A nanobody against a Sphingomonas STAS domain

The nanobody covered a stretch of β-strand, with its neighbouring helices and loops, on a STAS domain-containing protein from Sphingomonas. This surface offered backbone hydrogen bonds, acidic side chains and hydrophobic patches. All structures and outcomes here come from computation, not from measurements of binding.

Target sequence: MPFAADLASQLEQHDAIELDLSAVAEADVSLLQLVCAARRQAERDGKSLRLAMPVHDALAALLERAGFLTDIPSADQNFWFHGDLPR

Starting nanobody: EVQLLESGGGEVQPGGSLRLSCAASGFTLSTYLMSWYRQAPGKQREWVSTIHIGGSTYYAESVKGRFTISRDNAKNTLYLQMSSLRAEDTAVYYCAALYTTEGGGMSIGSASNRYWGQGTLVTVKP

Folding the sequences together gives this model.
């Protein structure tokens, strides 16, 4: 998946990135899993991965269908729906 | 030199309206992801609204139906039309721009390519 290579490259070059998922017309669970894996890798490396804006309705529906929203911790809910801003 | 300059803030009674403007210079506003954020005293800065490069608009739940984001590409200016204002809308409002590049079918930006204005104060009197 070309997205995975580009995301990894951006995380190697920068301490903080913002991902705009609103341009994704058709997404599947593998995209969501990739985003989660990149988020965990950024955390291990002391880096920041955030969304540029909350996910839109199509991605929110995908998250729900795939079970990502069941018993979701508040930190994960903030990641997908209201993105935290660093001070 | 990227610059964002907000204006239009002020004091207003509950239920009132204001229109905020954000004049952009040093870049073409329509090629950036443009957003409004706000920060109330003693609170974290929070997202309010975004207009995507393609023109789609998105809103925080707390402002849906009351606020409208728009842009005027000829004037290189972003707007936030606020109506039905409430005391909890009192905050410094910030214009923000994010430059993104496409990779693998989606857009990625760096925090170093996010730009902020100085803010404009909106006070909704009790």
């Amino acid at each position: 998946m070309p997205f995975a290579a580009d995301l990894a490259s951006q995380l190697e070059q920068h301490d903080a990135i913002e991902l705009d998922l609103s341009a994704v017309a058709e997404a599947d669970v593998s995209l969501l899993q990739l985003v989660c894996a990149a988020r965990r890798q950024a955390e291990r490396d002391g880096k920041s991965l955030r969304l540029a804006m909350p996910v839109h309705d199509a991605l929110a529906a995908l998250l729900e269908r795939a079970g990502f929203l069941t018993d979701i911790p508040s930190a994960d809910q903030n990641f997908w729906f209201h993105g935290d801003l660093p001070r | 030199e990227v610059q964002l300059l907000e204006s239009g803030g002020g004091e207003v009674q509950p239920g009132g309206s204001l229109r905020l403007s954000c004049a952009a210079s040093g870049f073409t506003l329509s090629t950036y992801l443009m957003s409004w954020y706000r920060q109330a005293p003693g609170k974290q800065r929070e997202w309010v609204s975004t207009i995507h490069i393609g023109g789609s608009t998105y809103y925080a739940e707390s402002v849906k139906g009351r606020f409208t984001i728009s842009r005027d590409n000829a004037k290189n200016t972003l707007y936030l039309q606020m109506s039905s204002l409430r005391a909890e809308d009192t905050a410094v409002y910030y214009c923000a721009a994010l430059y993104t590049t496409e990779g693998g079918g989606m857009s990625i930006g760096s925090a170093s390519n996010r730009y902020w204005g100085q803010g404009t104060l909106v006070t909704v009197k009790p």

Residues are numbered sequentially along each chain, not by an antibody scheme. In the starting design, the first reference, CDR3 residues Ser107, Gly109 and Ala111 paired backbone to backbone with target Asp20, Glu18 and Ala16. Each mutant was made from the current reference and compared with it, and its changes were kept only if the modelled interface improved.

With Leu33→Phe in CDR1 and Ser107→Thr in CDR3, the modelled interface deteriorated sharply. Both original residues had rested against target Asp20. An aromatic ring or a β-branched side chain may have crowded that spot, but the mutant could not be placed reliably.

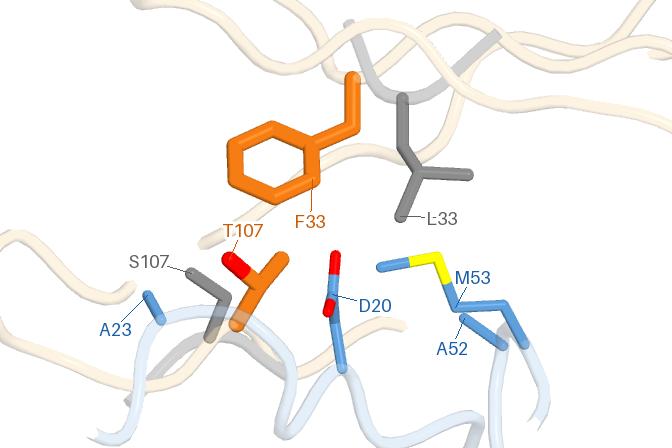
Ser107→Thr and Leu33→Phe near target Asp20, Ala23, Ala52 and Met53, with old side chains gray, new ones orange and target residues blue. Throughout, dashed lines are the polar contacts of just the one model drawn; the description keeps to bonds found in a majority of the models.

Met106→Lys and Arg114→Tyr, both in CDR3, caused a large deterioration. Met106 had lain against target Phe3, Leu19, Leu21, Val24 and Leu31, while Arg114 had formed a salt bridge with target Glu18. Putting charge into a hydrophobic patch and removing it beside an acid could both have been costly.

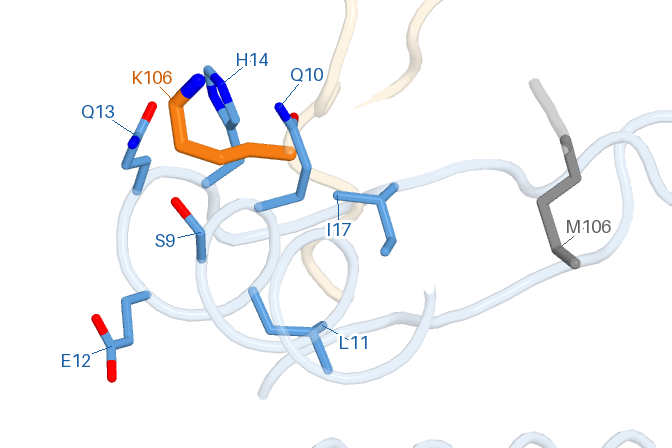
Met106→Lys overlaid on the reference pose, with target Gln10, His14 and Ile17.

The modelled interface deteriorated with Thr50→Trp in CDR2 and Arg114→Lys. Thr50 had touched target Met53, where tryptophan may have been too bulky. Lysine kept the positive charge but lacked arginine's broad hydrogen-bonding group. No dependable structure emerged to test either explanation.

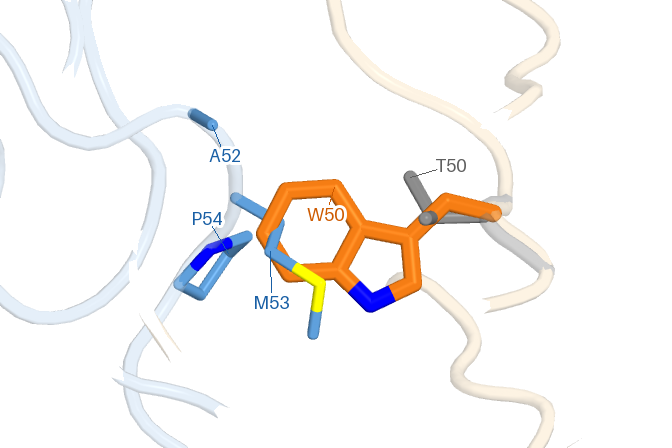
Thr50→Trp overlaid on the reference pose, with target Ala52, Met53 and Pro54.

With His52→Asn in CDR2 and Met106→Val, the modelled interface improved greatly. His52 had hydrogen-bonded to target Asp20 and Ser22, and asparagine kept only the Ser22 bond. Valine remained on the hydrophobic patch but reached just target Phe3 and Leu21. Elsewhere, binder Trp116 met target Arg87, and binder Ala111 lost its packing against target Ala16. These contacts did not readily explain the gain, and neither change could be credited alone. This mutant became the reference.

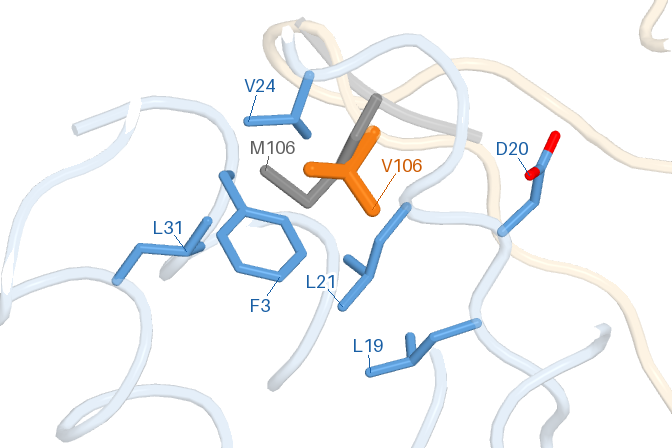
Met106→Val with target Phe3, Leu19, Leu21, Val24 and Leu31.

Pairing Leu33→Phe with Tyr115→Asp in CDR3 made the modelled interface deteriorate severely. Tyr115 had made no lasting target contact. Phenylalanine beside target Asp20 was again a suspect, although the new aspartate could have disturbed the loop.

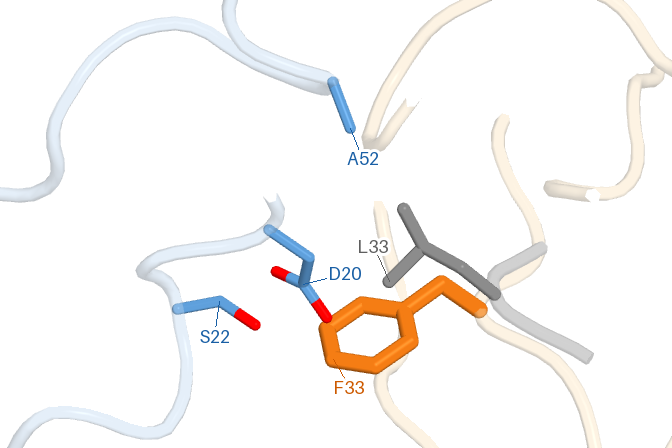
Leu33→Phe overlaid on the reference pose, with target Asp20, Ser22 and Ala52.

The CDR3 changes Leu98→Val and Gly105→Ala brought a steep deterioration. Leu98 had leaned on target Glu18, and Gly105 had grazed target Ala23 and Val24. Valine may have been too short, or alanine may have restricted a bend that glycine allowed.

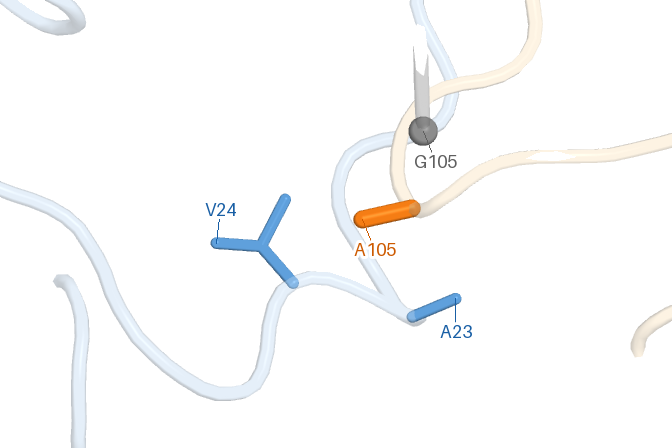
Gly105→Ala beside target Ala23 and Val24.

After Gly109→Leu and Arg114→Ile, the modelled interface deteriorated greatly. Both original residues had held target Glu18, glycine by its backbone and arginine by its charge. Arg114 had also bonded to the backbone of target Ala52. Isoleucine could replace neither polar interaction, and leucine may have obstructed the strand pairing.

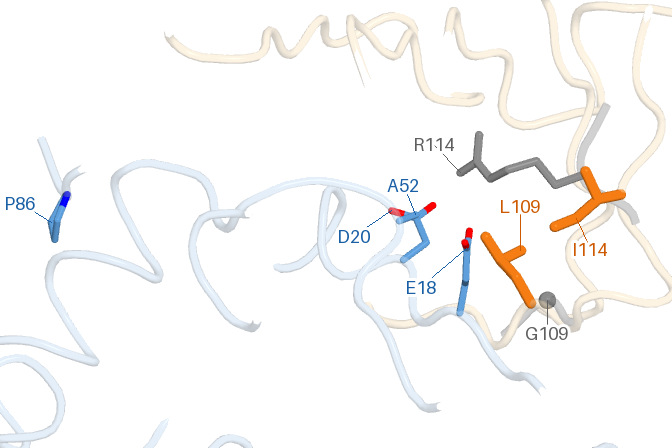
Gly109→Leu and Arg114→Ile with target Glu18, Asp20, Ala52 and Pro86.

The mutant carrying Leu98→His and Ser110→Tyr in CDR3 showed a large deterioration. Leu98 had contacted target Glu18, and Ser110 target His14. Rigid rings may have fitted poorly so near the paired strand, though their placement remained uncertain.

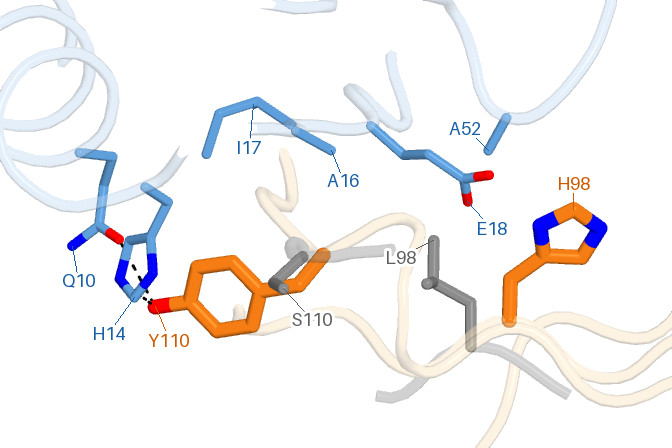
Ser110→Tyr and Leu98→His with target Gln10, His14 and Glu18.

Gly103→Ser and Asn113→Gly, also in CDR3, made the modelled interface deteriorate sharply. Gly103 had only brushed target Phe3 and Asp6, and Asn113 had no persistent partner on the target. Such sparse contacts did not explain the result.

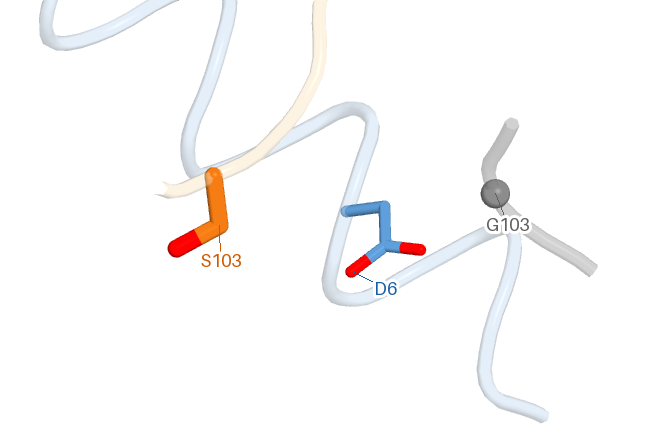
Gly103→Ser overlaid on the reference pose, with target Asp6.

When Gly105→Ile accompanied Ala111→Leu, the deterioration was severe. Gly105 had sat lightly against target Ala23 and Val24, while Ala111 had paired with target Ala16. Larger side chains might have distorted the loop at either end of its paired segment.

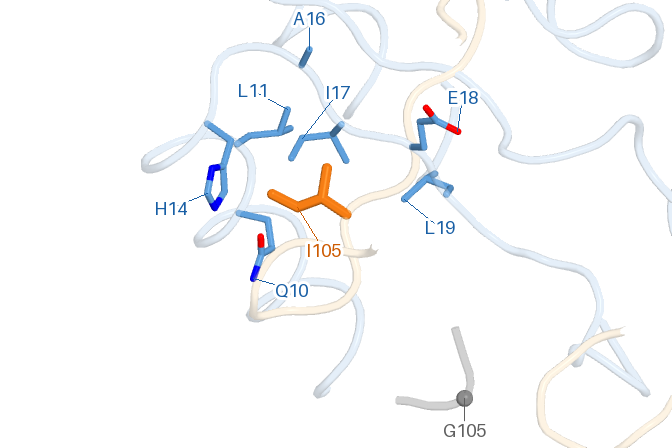
Gly105→Ile overlaid on the reference pose, with target Gln10, His14 and Ile17.

With Ile108→Trp in CDR3 and Arg114→Trp, the modelled interface deteriorated greatly. Ile108 had nestled between the target's helix (Phe3, Asp6, Leu7 and Gln10) and its strand (Leu19). Tryptophan may have overfilled that space, and at position 114 it could not form the salt bridge to target Glu18.

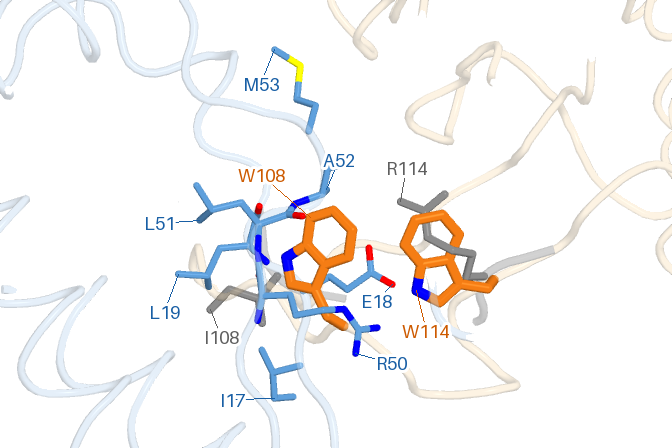
Ile108→Trp and Arg114→Trp overlaid on the reference pose, with target Glu18, Leu19 and Ala52.

Thr101→Tyr and Gly104→Ala in CDR3 led to a deterioration. Tyrosine settled against target Gln10, which threonine had scarcely reached, but alanine gave up glycine's faint contacts with target Pro2, Phe3 and Asp6. Binder Ala111 regained its packing on target Ala16, while binder Trp116 left target Arg87. The added packing apparently did not offset the losses.

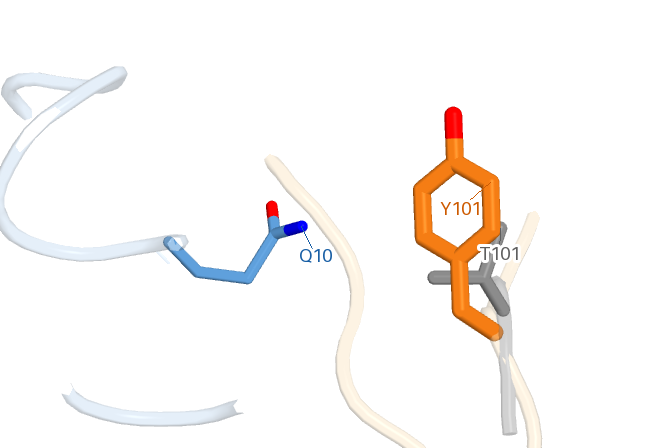
Thr101→Tyr beside target Gln10.

The combination of Tyr58→Ser in CDR2 and Ala111→Trp made the modelled interface deteriorate steeply. Tyr58 had covered target Ser22, Met53 and His56 and hydrogen-bonded to the Ser22 backbone. Serine was probably too short for that role, and tryptophan may have crowded the pairing at target Ala16.

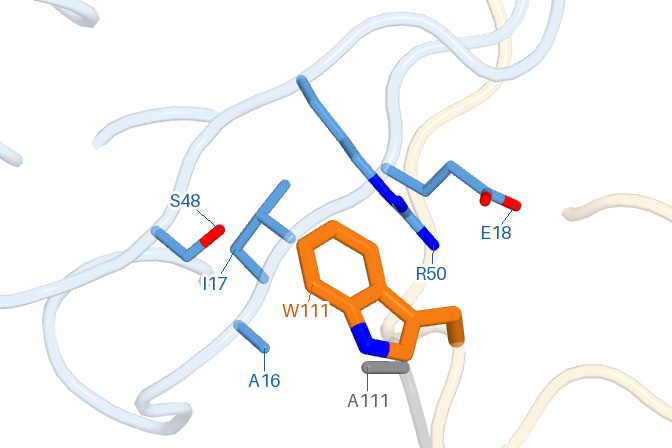
Ala111→Trp with target Ala16, Glu18, Ser48 and Arg50.

Tyr58→Leu with Gly109→Tyr also produced a large deterioration. Leucine offered hydrophobic surface but no hydroxyl for target Ser22. Tyrosine at binder position 109, like leucine earlier, may have hindered the backbone's approach to target Glu18.

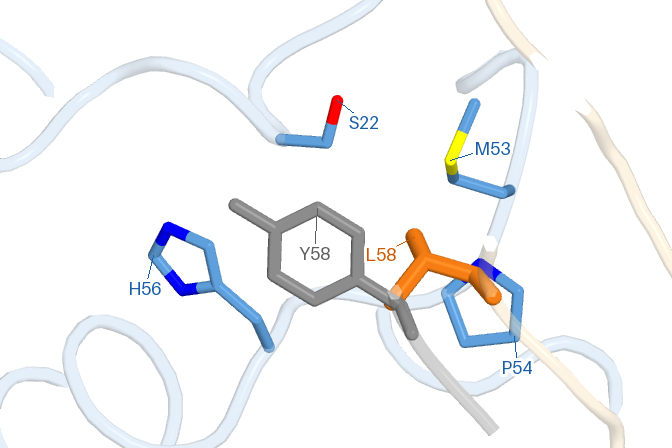
Tyr58→Leu with target Ser22, Met53, Pro54 and His56.

Under Gly105→Arg and Tyr115→Arg, the modelled interface deteriorated severely. Neither original residue had made substantial target contact, so an effect on loop shape was plausible. Alanine, isoleucine and arginine had each fared poorly in place of Gly105, though always alongside another change.

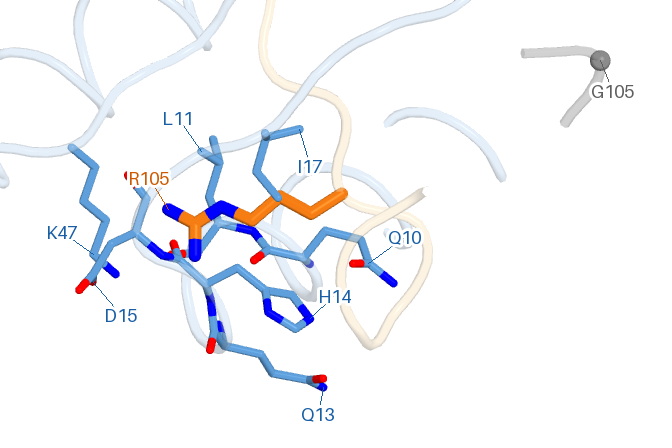
Gly105→Arg overlaid on the reference pose, with target Gln13, His14 and Asp15.

Pairing Gly103→Ser with Ser107→Glu improved the modelled interface. Ser103 pressed against target Phe3 and Asp6, which glycine had merely skimmed, and hydrogen-bonded to Asp6. Glu107 kept the backbone bond to target Asp20 but lost the packing there. Binder Val106 and Ala111 gained packing on target Leu19 and Ala16, respectively, while binder Trp116 left target Arg87. The new hydrogen bond may have helped, and the earlier deterioration with Ser103 now seemed to involve its partner, Asn113→Gly. Both changes were carried into the new reference.

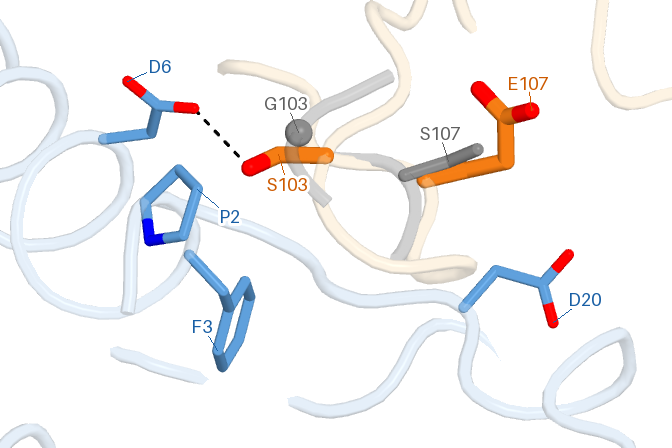
Ser107→Glu and Gly103→Ser with target Pro2, Phe3, Asp6 and Asp20.

With Tyr99→Asn in CDR3 and Ala111→Pro, the modelled interface deteriorated. Neither residue at position 99 engaged the target consistently. Proline still touched target Ala16 but lost the backbone hydrogen bond, presumably because it has no amide hydrogen. Packing of binder Ser103 on target Phe3 and binder Ser110 on target His14 also disappeared.

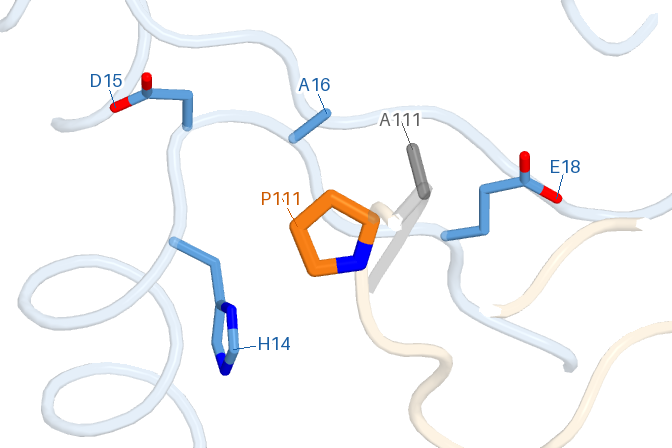
Ala111→Pro with target His14, Asp15, Ala16 and Glu18.

Tyr58→Gln and Ser112→Tyr, the latter in CDR3, caused a sharp deterioration. Glutamine could offer hydrogen bonds but no ring to lay against target Met53 and His56, which may have mattered. Ser112 had only grazed target His14, and its replacement could not be located with confidence.

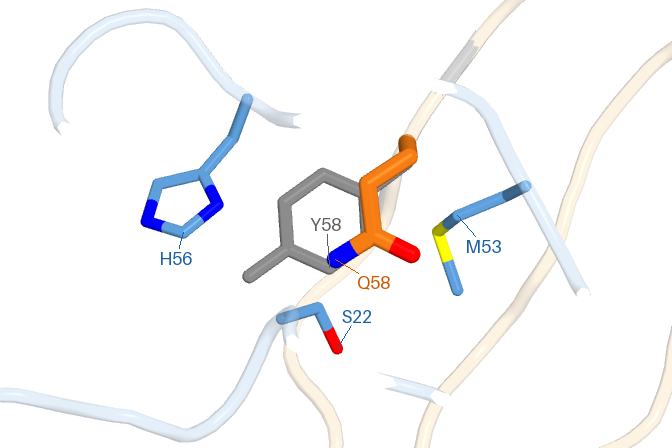
Tyr58→Gln overlaid on the reference pose, with target Ser22, Met53 and His56.

The best design overall carried His52→Asn, Gly103→Ser, Met106→Val and Ser107→Glu. Its modelled interface was confidently predicted and greatly improved over the start.

Final nanobody: EVQLLESGGGEVQPGGSLRLSCAASGFTLSTYLMSWYRQAPGKQREWVSTINIGGSTYYAESVKGRFTISRDNAKNTLYLQMSSLRAEDTAVYYCAALYTTESGGVEIGSASNRYWGQGTLVTVKP

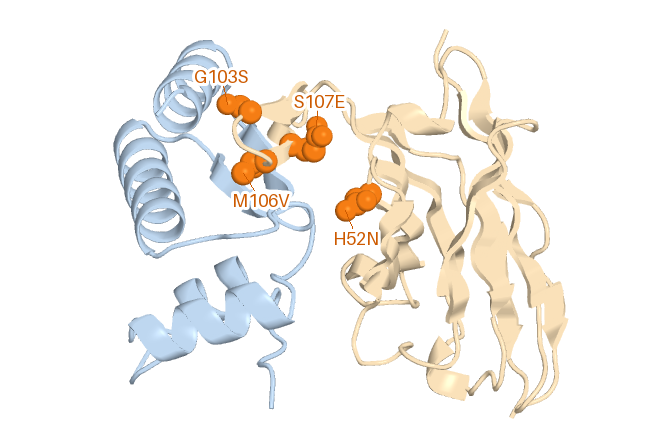
The whole final complex, with the target pale blue, the binder pale orange and side chains that differ from the start as orange spheres.

The predictions favored a binder whose CDR3 backbone, at positions 107, 109 and 111, paired with target Asp20, Glu18 and Ala16. Beside that strand, they favored compact hydrophobic residues, Val106 and Ile108, against target Phe3 and Leu19, with Leu98 and Arg114 at target Glu18. Small polar side chains, Ser103 and Asn52, suited target Asp6 and Ser22. Binder Tyr58 supplied both a ring and a hydroxyl, joining Trp47 and Thr50 around target Met53, while binder Leu33 covered target Asp20.

The predictions disfavored lysine at binder position 106, proline at 111, replacement of Tyr58 or Arg114, and added bulk at 33, 50, 105 and 108 through 111. Because every mutant carried two changes, each of these single-position preferences remained an inference.